Biochemist: What is the target, and where does the binder sit?

Structural biologist: It is a type-4 uracil-DNA glycosylase, a DNA repair enzyme, from candidate-phyla bacteria. The site is mostly helical, with hydrophobic patches bordered by charged side chains. Every structure and binding effect here is computed, not measured.

Biochemist: The target sequence is: MDKKKFLDDIGKRVHNCKRCLLYKTATHGVPGEGDPNSAIMFVGEAPGRVEDETGRPFVGRAGMLLNKLLESINLSRESVFITSVVKHRPPKNRPPKPQEVKACSFWLTQQLSIIKPKLICTLGNFGLHYFLPKEKISKIHGTMKKITIDKKTFMIFPLYHPAAGLRSTRNKITLQEDFQKLKLEIKKYDVI

The starting 63-residue minibinder is: DEDELVERFERELFVAISEFFDNGSTDSARKVLEEMNKHRKNERAKQYGKELLRLIELMEKSR

The two are predicted to dock like this:
């Protein structure tokens, strides 16, 4: 079965989506991109300015840091699937509201059921709380968790959002260390 | 209550899509659609029903 065909259909429908009010101020929907058959999926918060202008996930400054972190563990954007919980840019990059997250989760749920990654790397609190709503990122970042969604087991690897690494050298070092841990966990569990 | 209904249908939709990609079956998806149609006065359930029907048709064309 052709996962790419179904993900492309989701992409078209994200571009025209009116399930919340964010479409009124956004330029483009940002469905996500990458390998439809990827074992690894990265899930962030929401599009920023550059993502909104281009319709592509993680292509601004935080996205450039993400690319470097991926390269440091021999991964590329093309070898994984990258998306966010919310598919349209909130005005002025404000955090998405709870009702916007709930409305947009419709798309992430479908993407997960199609891709069926072994490993989901969350980038920041919104990605984390979609999967592990009661956890604190400061306590579990850089550690592997397992969850079950309707008889399917997924591994979760929480990470700080790359934007945090742009504002603080300490946070950037933490991200680099967590990615090295991620490399070891990928090997340990035969994710790829 | 409306949020709980939506969350229930999203979980059932996840299972239905997973079943299709595992074995090509649309039976779970059609069962979810039938249940959603019982809630047609709820605008979210009505919208989900339309989206699910379109998805089922795509699934069956691609088998």
């Amino acid at each position: 079965m052709d996962k790419k065909k179904f993900l492309d259909d989701i992409g078209k429908r994200v571009h025209n989506c009116k399930r919340c009010l964010l479409y009124k101020t956004a330029t483009h929907g940002v469905p996500g991109e990458g390998d439809p058959n990827s074992a690894i999926m990265f899930v962030g918060e929401a599009p920023g300015r550059v993502e909104d202008e281009t319709g592509r996930p993680f292509v601004g400054r935080a996205g450039m840091l993400l690319n470097k972190l991926l390269e440091s563990i021999n991964l590329s954007r093309e070898s994984v699937f990258i998306t966010s919980v919310v598919k349209h840019r909130p005005p002025k990059n404000r955090p998405p509201k709870p009702q916007e997250v709930k409305a947009c989760s419709f798309w992430l749920t479908q993407q997960l059921s199609i891709i069926k990654p072994k490993l989901i790397c969350t980038l920041g609190n919104f990605g984390l709380h979609y999967f592990l709503p009661k956890e604190k990122i400061s306590k579990i970042h850089g550690t592997m968790k397992k969850i079950t969604i309707d008889k399917k087991t997924f591994m979760i690897f929480p990470l700080y959002h790359p934007a945090a690494g742009l504002r603080s050298t300490r946070n950037k070092i933490t991200l680099q260390e967590d990615f090295q841990k991620l490399k070891l966990e990928i090997k340990k569990y035969d994710v790829i | 209550d409306e949020d709980e209904l939506v969350e229930r249908f999203e979980r059932e939709l996840f299972v239905a899509i997973s079943e299709f990609f595992d074995n090509g079956s649309t039976d779970s998806a059609r069962k979810v659609l039938e249940e959603m149609n019982k809630h047609r006065k709820n605008e979210r359930a009505k919208q989900y029903g339309k989206e699910l029907l379109r998805l089922i048709e795509l699934m069956e064309k691609s088998r």

How do they meet?

Structural biologist: Binder helix 1 runs along target T109 to K116, while helix 3 covers target F6, R13 and F106.

Biochemist: What does Y48→D do, in helix 3?

Structural biologist: It is predicted to boost binding greatly and becomes the running best. The tyrosine rested against target R19 and F106. Aspartate still touches F106 and forms a salt bridge with R19, plausibly a better use of that positive charge. Binder R44 also gains a hydrogen bond to the R19 backbone, and binder L13 reaches F106.

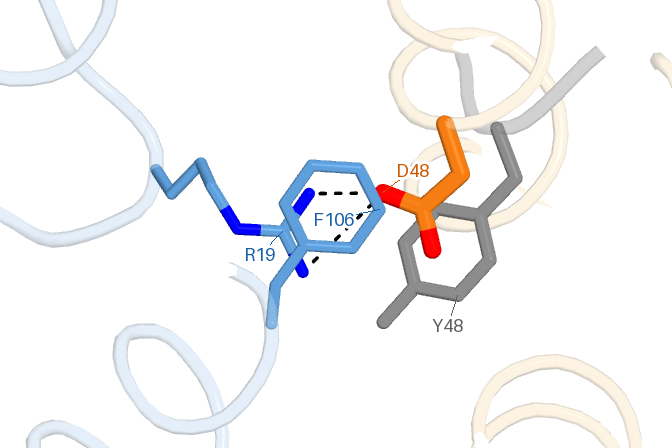
Y48→D beside target R19 and F106, with the old side chain gray, the new one orange and target residues blue. These views use one predicted model apiece and draw its polar contacts as dashes; the text follows the consensus of the predictions, so the two can differ.

Biochemist: On that background, what about I17→L with M59→L?

Structural biologist: This mutant is far inferior by the score. Binder I17 fitted against target Q110, S113 and I114, and M59 against target F6. Now the complex cannot be placed reliably. Shape may matter, since both replacements stay hydrophobic, but neither can be blamed alone.

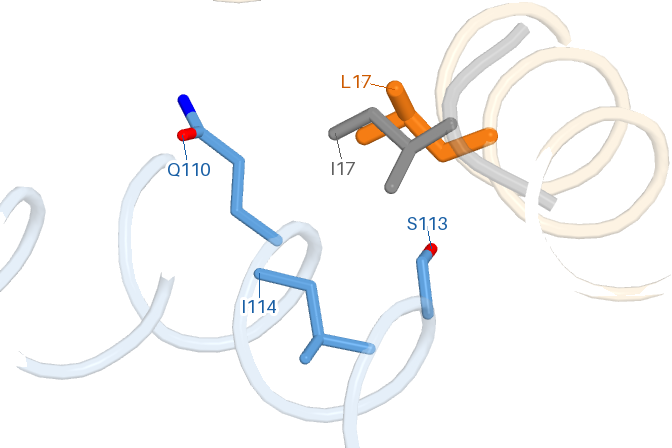
I17→L with target Q110, S113 and I114.

Biochemist: And R54→K with M59→F?

Structural biologist: Predicted binding diminishes sharply. Lysine loses the arginine's salt bridge to target D9 and only grazes target R13. Phenylalanine reaches target M1 and F6, but binder F20 loses both and binder S62 loses F6. The ring may crowd its neighbours, though the lost bridge could matter too.

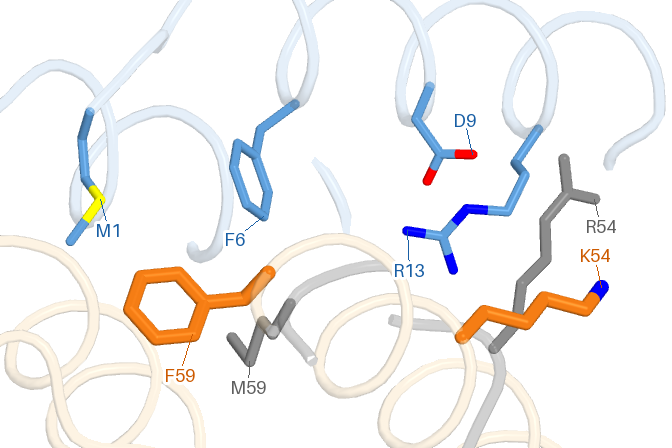
R54→K and M59→F with target M1, F6, D9 and R13.

Biochemist: How does F21→V with E51→L fare?

Structural biologist: It is much inferior by the score. Binder F21 lay among target M1, K3, F6 and I114, and E51 paired with target R13. The mutant gives up both a large ring and a salt bridge, and has no dependable pose to show which matters more.

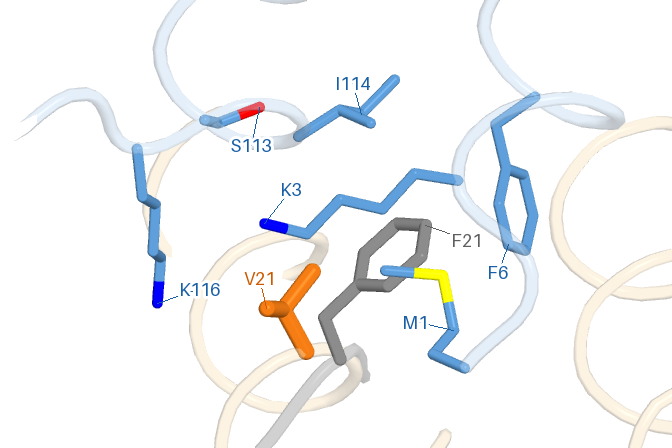
F21→V with target M1, K3, F6 and I114.

Biochemist: What about reversing a charge in helix 1, with E10→K?

Structural biologist: Predicted binding hardly changes, so the running best stands. Glutamate's hydrogen bond to target S105 gives way to glancing contacts with target S105, T109 and Y130. That bond appears dispensable.

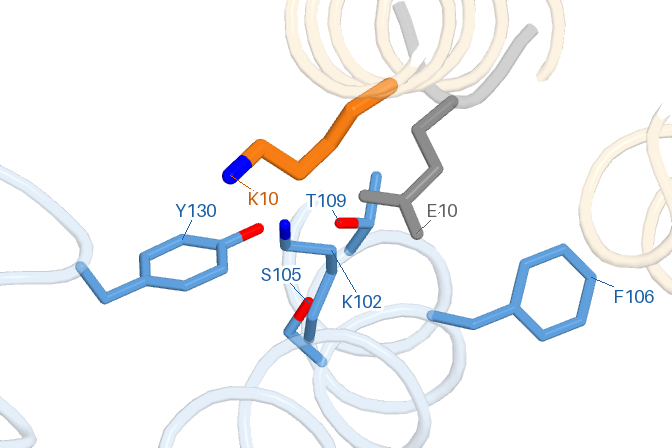
E10→K near target S105, T109 and Y130.

Biochemist: And the same reversal in helix 3, E51→K?

Structural biologist: That is predicted to diminish binding severely. Glutamate formed a salt bridge with target R13, whereas lysine would bring a like charge there. Repulsion is a reasonable guess, though the model finds no convincing arrangement.

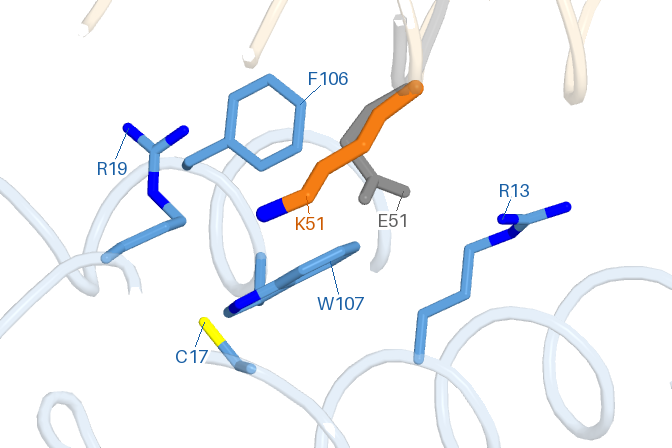
E51→K near target R13, R19 and F106.

Biochemist: What happens with R44→G and R54→Q?

Structural biologist: The pair is inferior by the score. Glycine gives up the packing and backbone hydrogen bond at target R19. Glutamine loses the bridge to target D9 and scarcely meets R13. Both arginines sat near positive charges, but any relief from removing them seems outweighed.

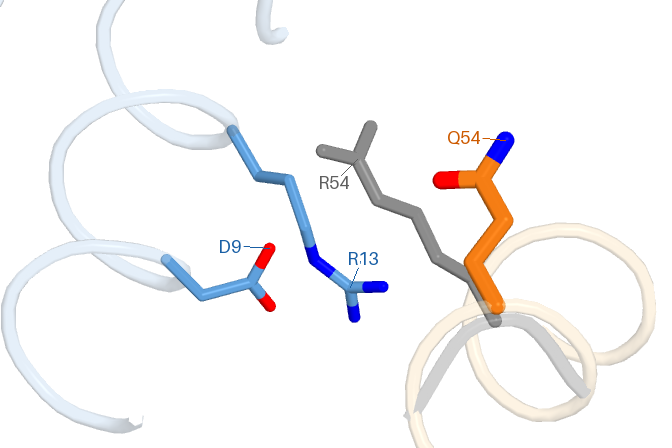
R54→Q with target D9 and R13.

Biochemist: What does F21→L do by itself?

Structural biologist: It is predicted to diminish binding greatly. The ring's contacts with target M1, K3, F6 and I114 give way to no trustworthy pose. Hydrophobicity alone seems insufficient, and leucine may have the wrong reach or branching.

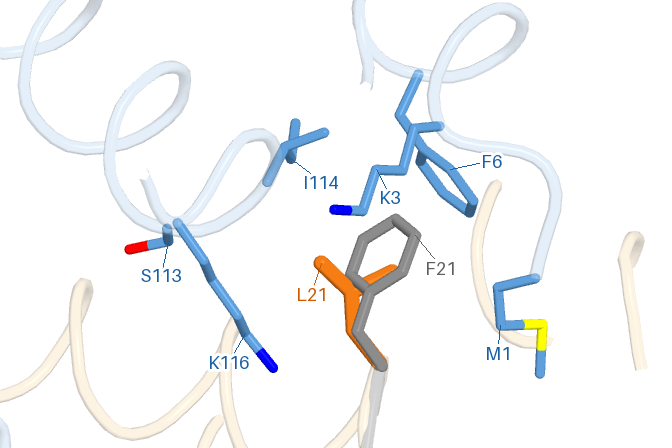
F21→L with target M1, K3, F6 and I114.

Biochemist: And L55→P, within helix 3?

Structural biologist: By the score, it is inferior. Leucine leaned on target F6, while proline merely brushes target F6, R13 and Q110. Binder E10 trades target S105 for a bridge to R19, R44 loses its hydrogen bond, and D48 leaves F106. Proline lacks the backbone NH a helix uses, so distortion could explain these scattered changes.

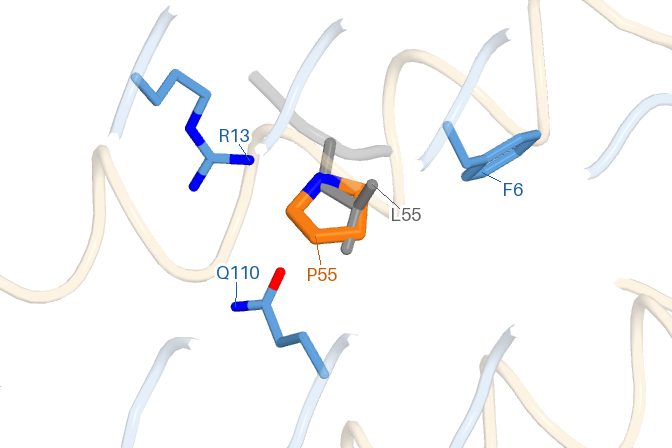
L55→P with target F6, R13 and Q110.

Biochemist: How about E51→H with S62→E?

Structural biologist: This mutant is superior by the score and becomes the running best. Histidine gives up the bridge to target R13 but nestles against target F106, W107 and Q110, hydrogen-bonding to Q110. Glutamate keeps serine's contact with target F6 and adds a bridge to target K5, despite nearby target D2. Either mutation could supply the gain.

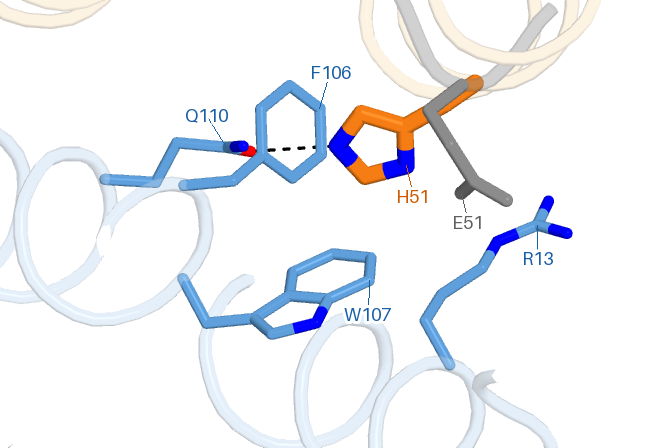
E51→H with target R13, F106, W107 and Q110.

Biochemist: With those kept, what does D22→Y do?

Structural biologist: It is predicted to diminish binding steeply. Aspartate bridged target K116 and K152, which a bulky, neutral tyrosine cannot do. The resulting pose is uncertain, but that lysine pair probably needs a negative partner.

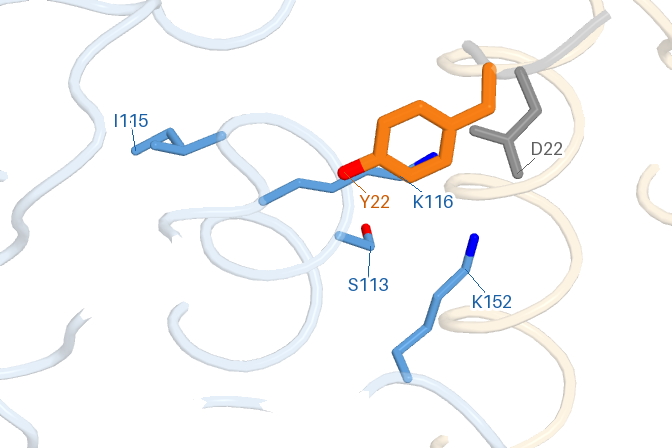
D22→Y laid onto the earlier design's pose, near target K116 and K152.

Biochemist: And R44→D?

Structural biologist: Predicted binding diminishes. Arginine lay along target R19 and hydrogen-bonded to its backbone, while aspartate makes no lasting target contact. The charges are complementary, but aspartate is probably too short to benefit.

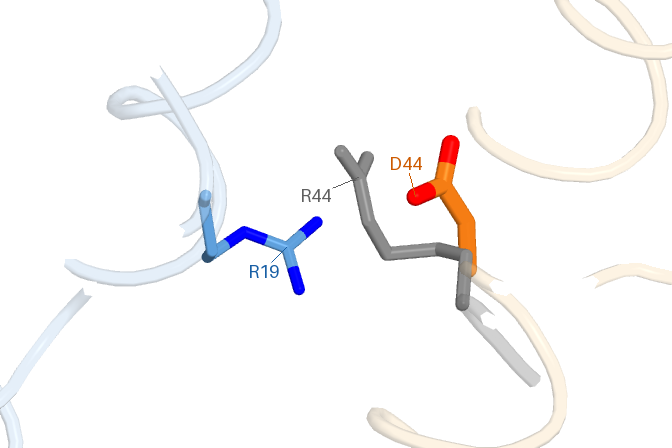
R44→D with target R19.

Biochemist: What about D48→V with H51→L?

Structural biologist: It is far inferior by the score. Valine loses target R19 and F106. Leucine touches target F6, I10, R13 and F106, but lacks histidine's contacts with W107 and Q110. Binder D3 and E10 also lose their original polar contacts, suggesting a shifted binder. The two mutations' effects cannot be separated.

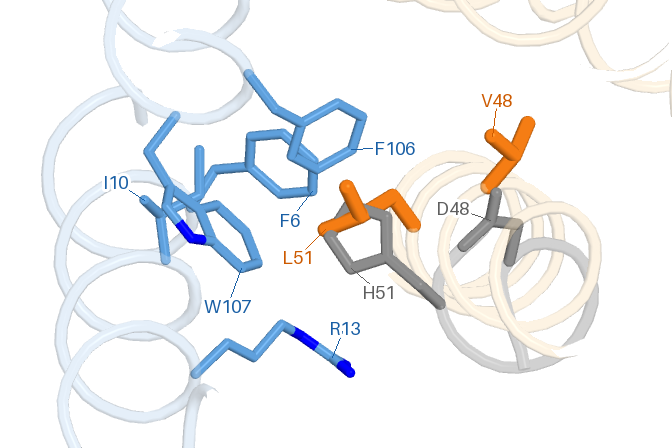
D48→V and H51→L near target F6, I10, R13 and F106, with the old binder laid onto the new pose.

Biochemist: And E10→R with F21→M?

Structural biologist: Together they are predicted to boost binding, giving a new running best. Arginine replaces hydrogen bonds to target S105 and the F106 backbone with bonds to target T109 and Y130. Methionine loses target F6 but keeps M1, K3 and I114, perhaps because it is longer and more flexible than leucine. Neither mutation appears alone, so the credit is unresolved.

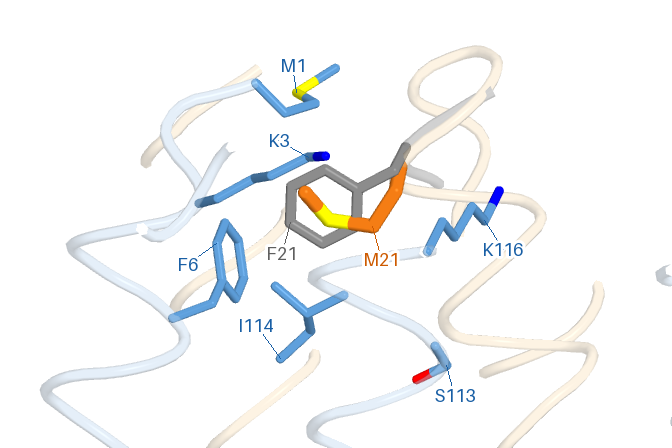
F21→M with target M1, K3, F6 and I114.

Biochemist: From there, what about G24→K, in a loop, with R44→Q?

Structural biologist: The score is about level, and neither is kept. Lysine rests on target M1, which glycine hardly reached. Glutamine loses the backbone hydrogen bond but still lies against target R19. Glycine and aspartate lost that packing, so it may matter more than the bond.

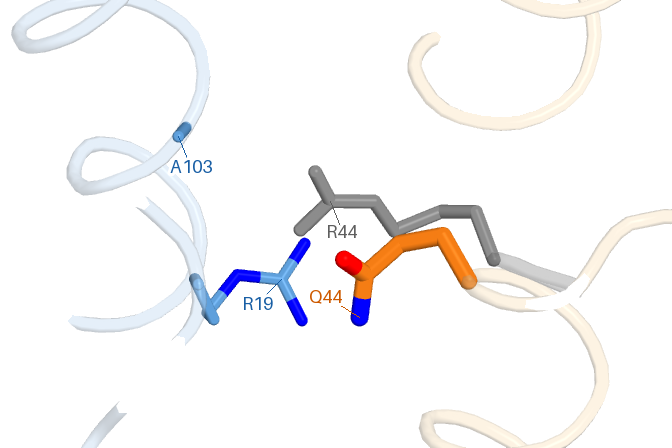
R44→Q with target R19 and A103.

Biochemist: And G24→K with R10→K?

Structural biologist: Predicted binding is essentially unchanged, so the running best stays. Binder K24 adds a bridge to target D2. Binder K10 swaps hydrogen bonds to target T109 and Y130 for one to S105, and M21 loses target K3. The changes may offset each other or simply matter little.

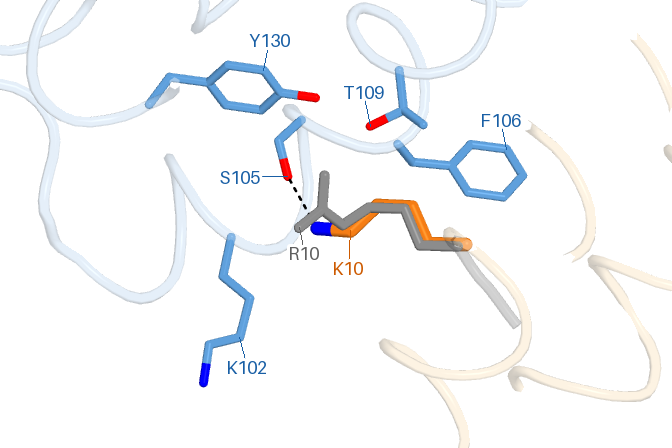
R10→K with target S105, F106, T109 and Y130.

Biochemist: Which design is best overall?

Structural biologist: The one carrying Y48→D, E51→H, S62→E, E10→R and F21→M. It is far superior to the start by the score, with a confidently modelled interface.

Its sequence is: DEDELVERFRRELFVAISEFMDNGSTDSARKVLEEMNKHRKNERAKQDGKHLLRLIELMEKER

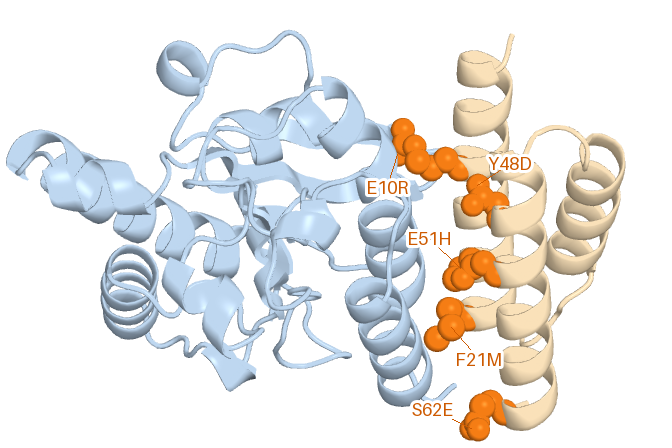
The final complex, with the target pale blue, the binder pale orange and side chains that differ from the start as orange spheres.

Biochemist: So what does this target want from a binder?

Structural biologist: The predictions favor hydrophobic packing framed by acidic side chains. Binder F14 and I17 cover the region around target S113, while F20, L55, L58 and M59 surround target F6, though most were never changed alone. Binder position 21 accepts phenylalanine or methionine.

The clearest preferences are for aspartate at binder 48, facing target R19, and at 22, facing target K116 and K152. Histidine at 51 and glutamate at 62 are favored as a pair. Position 44 appears to need a long polar side chain, whereas 10 tolerates either charge.

The predictions argue against leucine at 21, tyrosine at 22, aspartate at 44, lysine at 51 and proline at 55. Replacing I17, R54 or M59 also looks risky, although that evidence comes only from double mutants.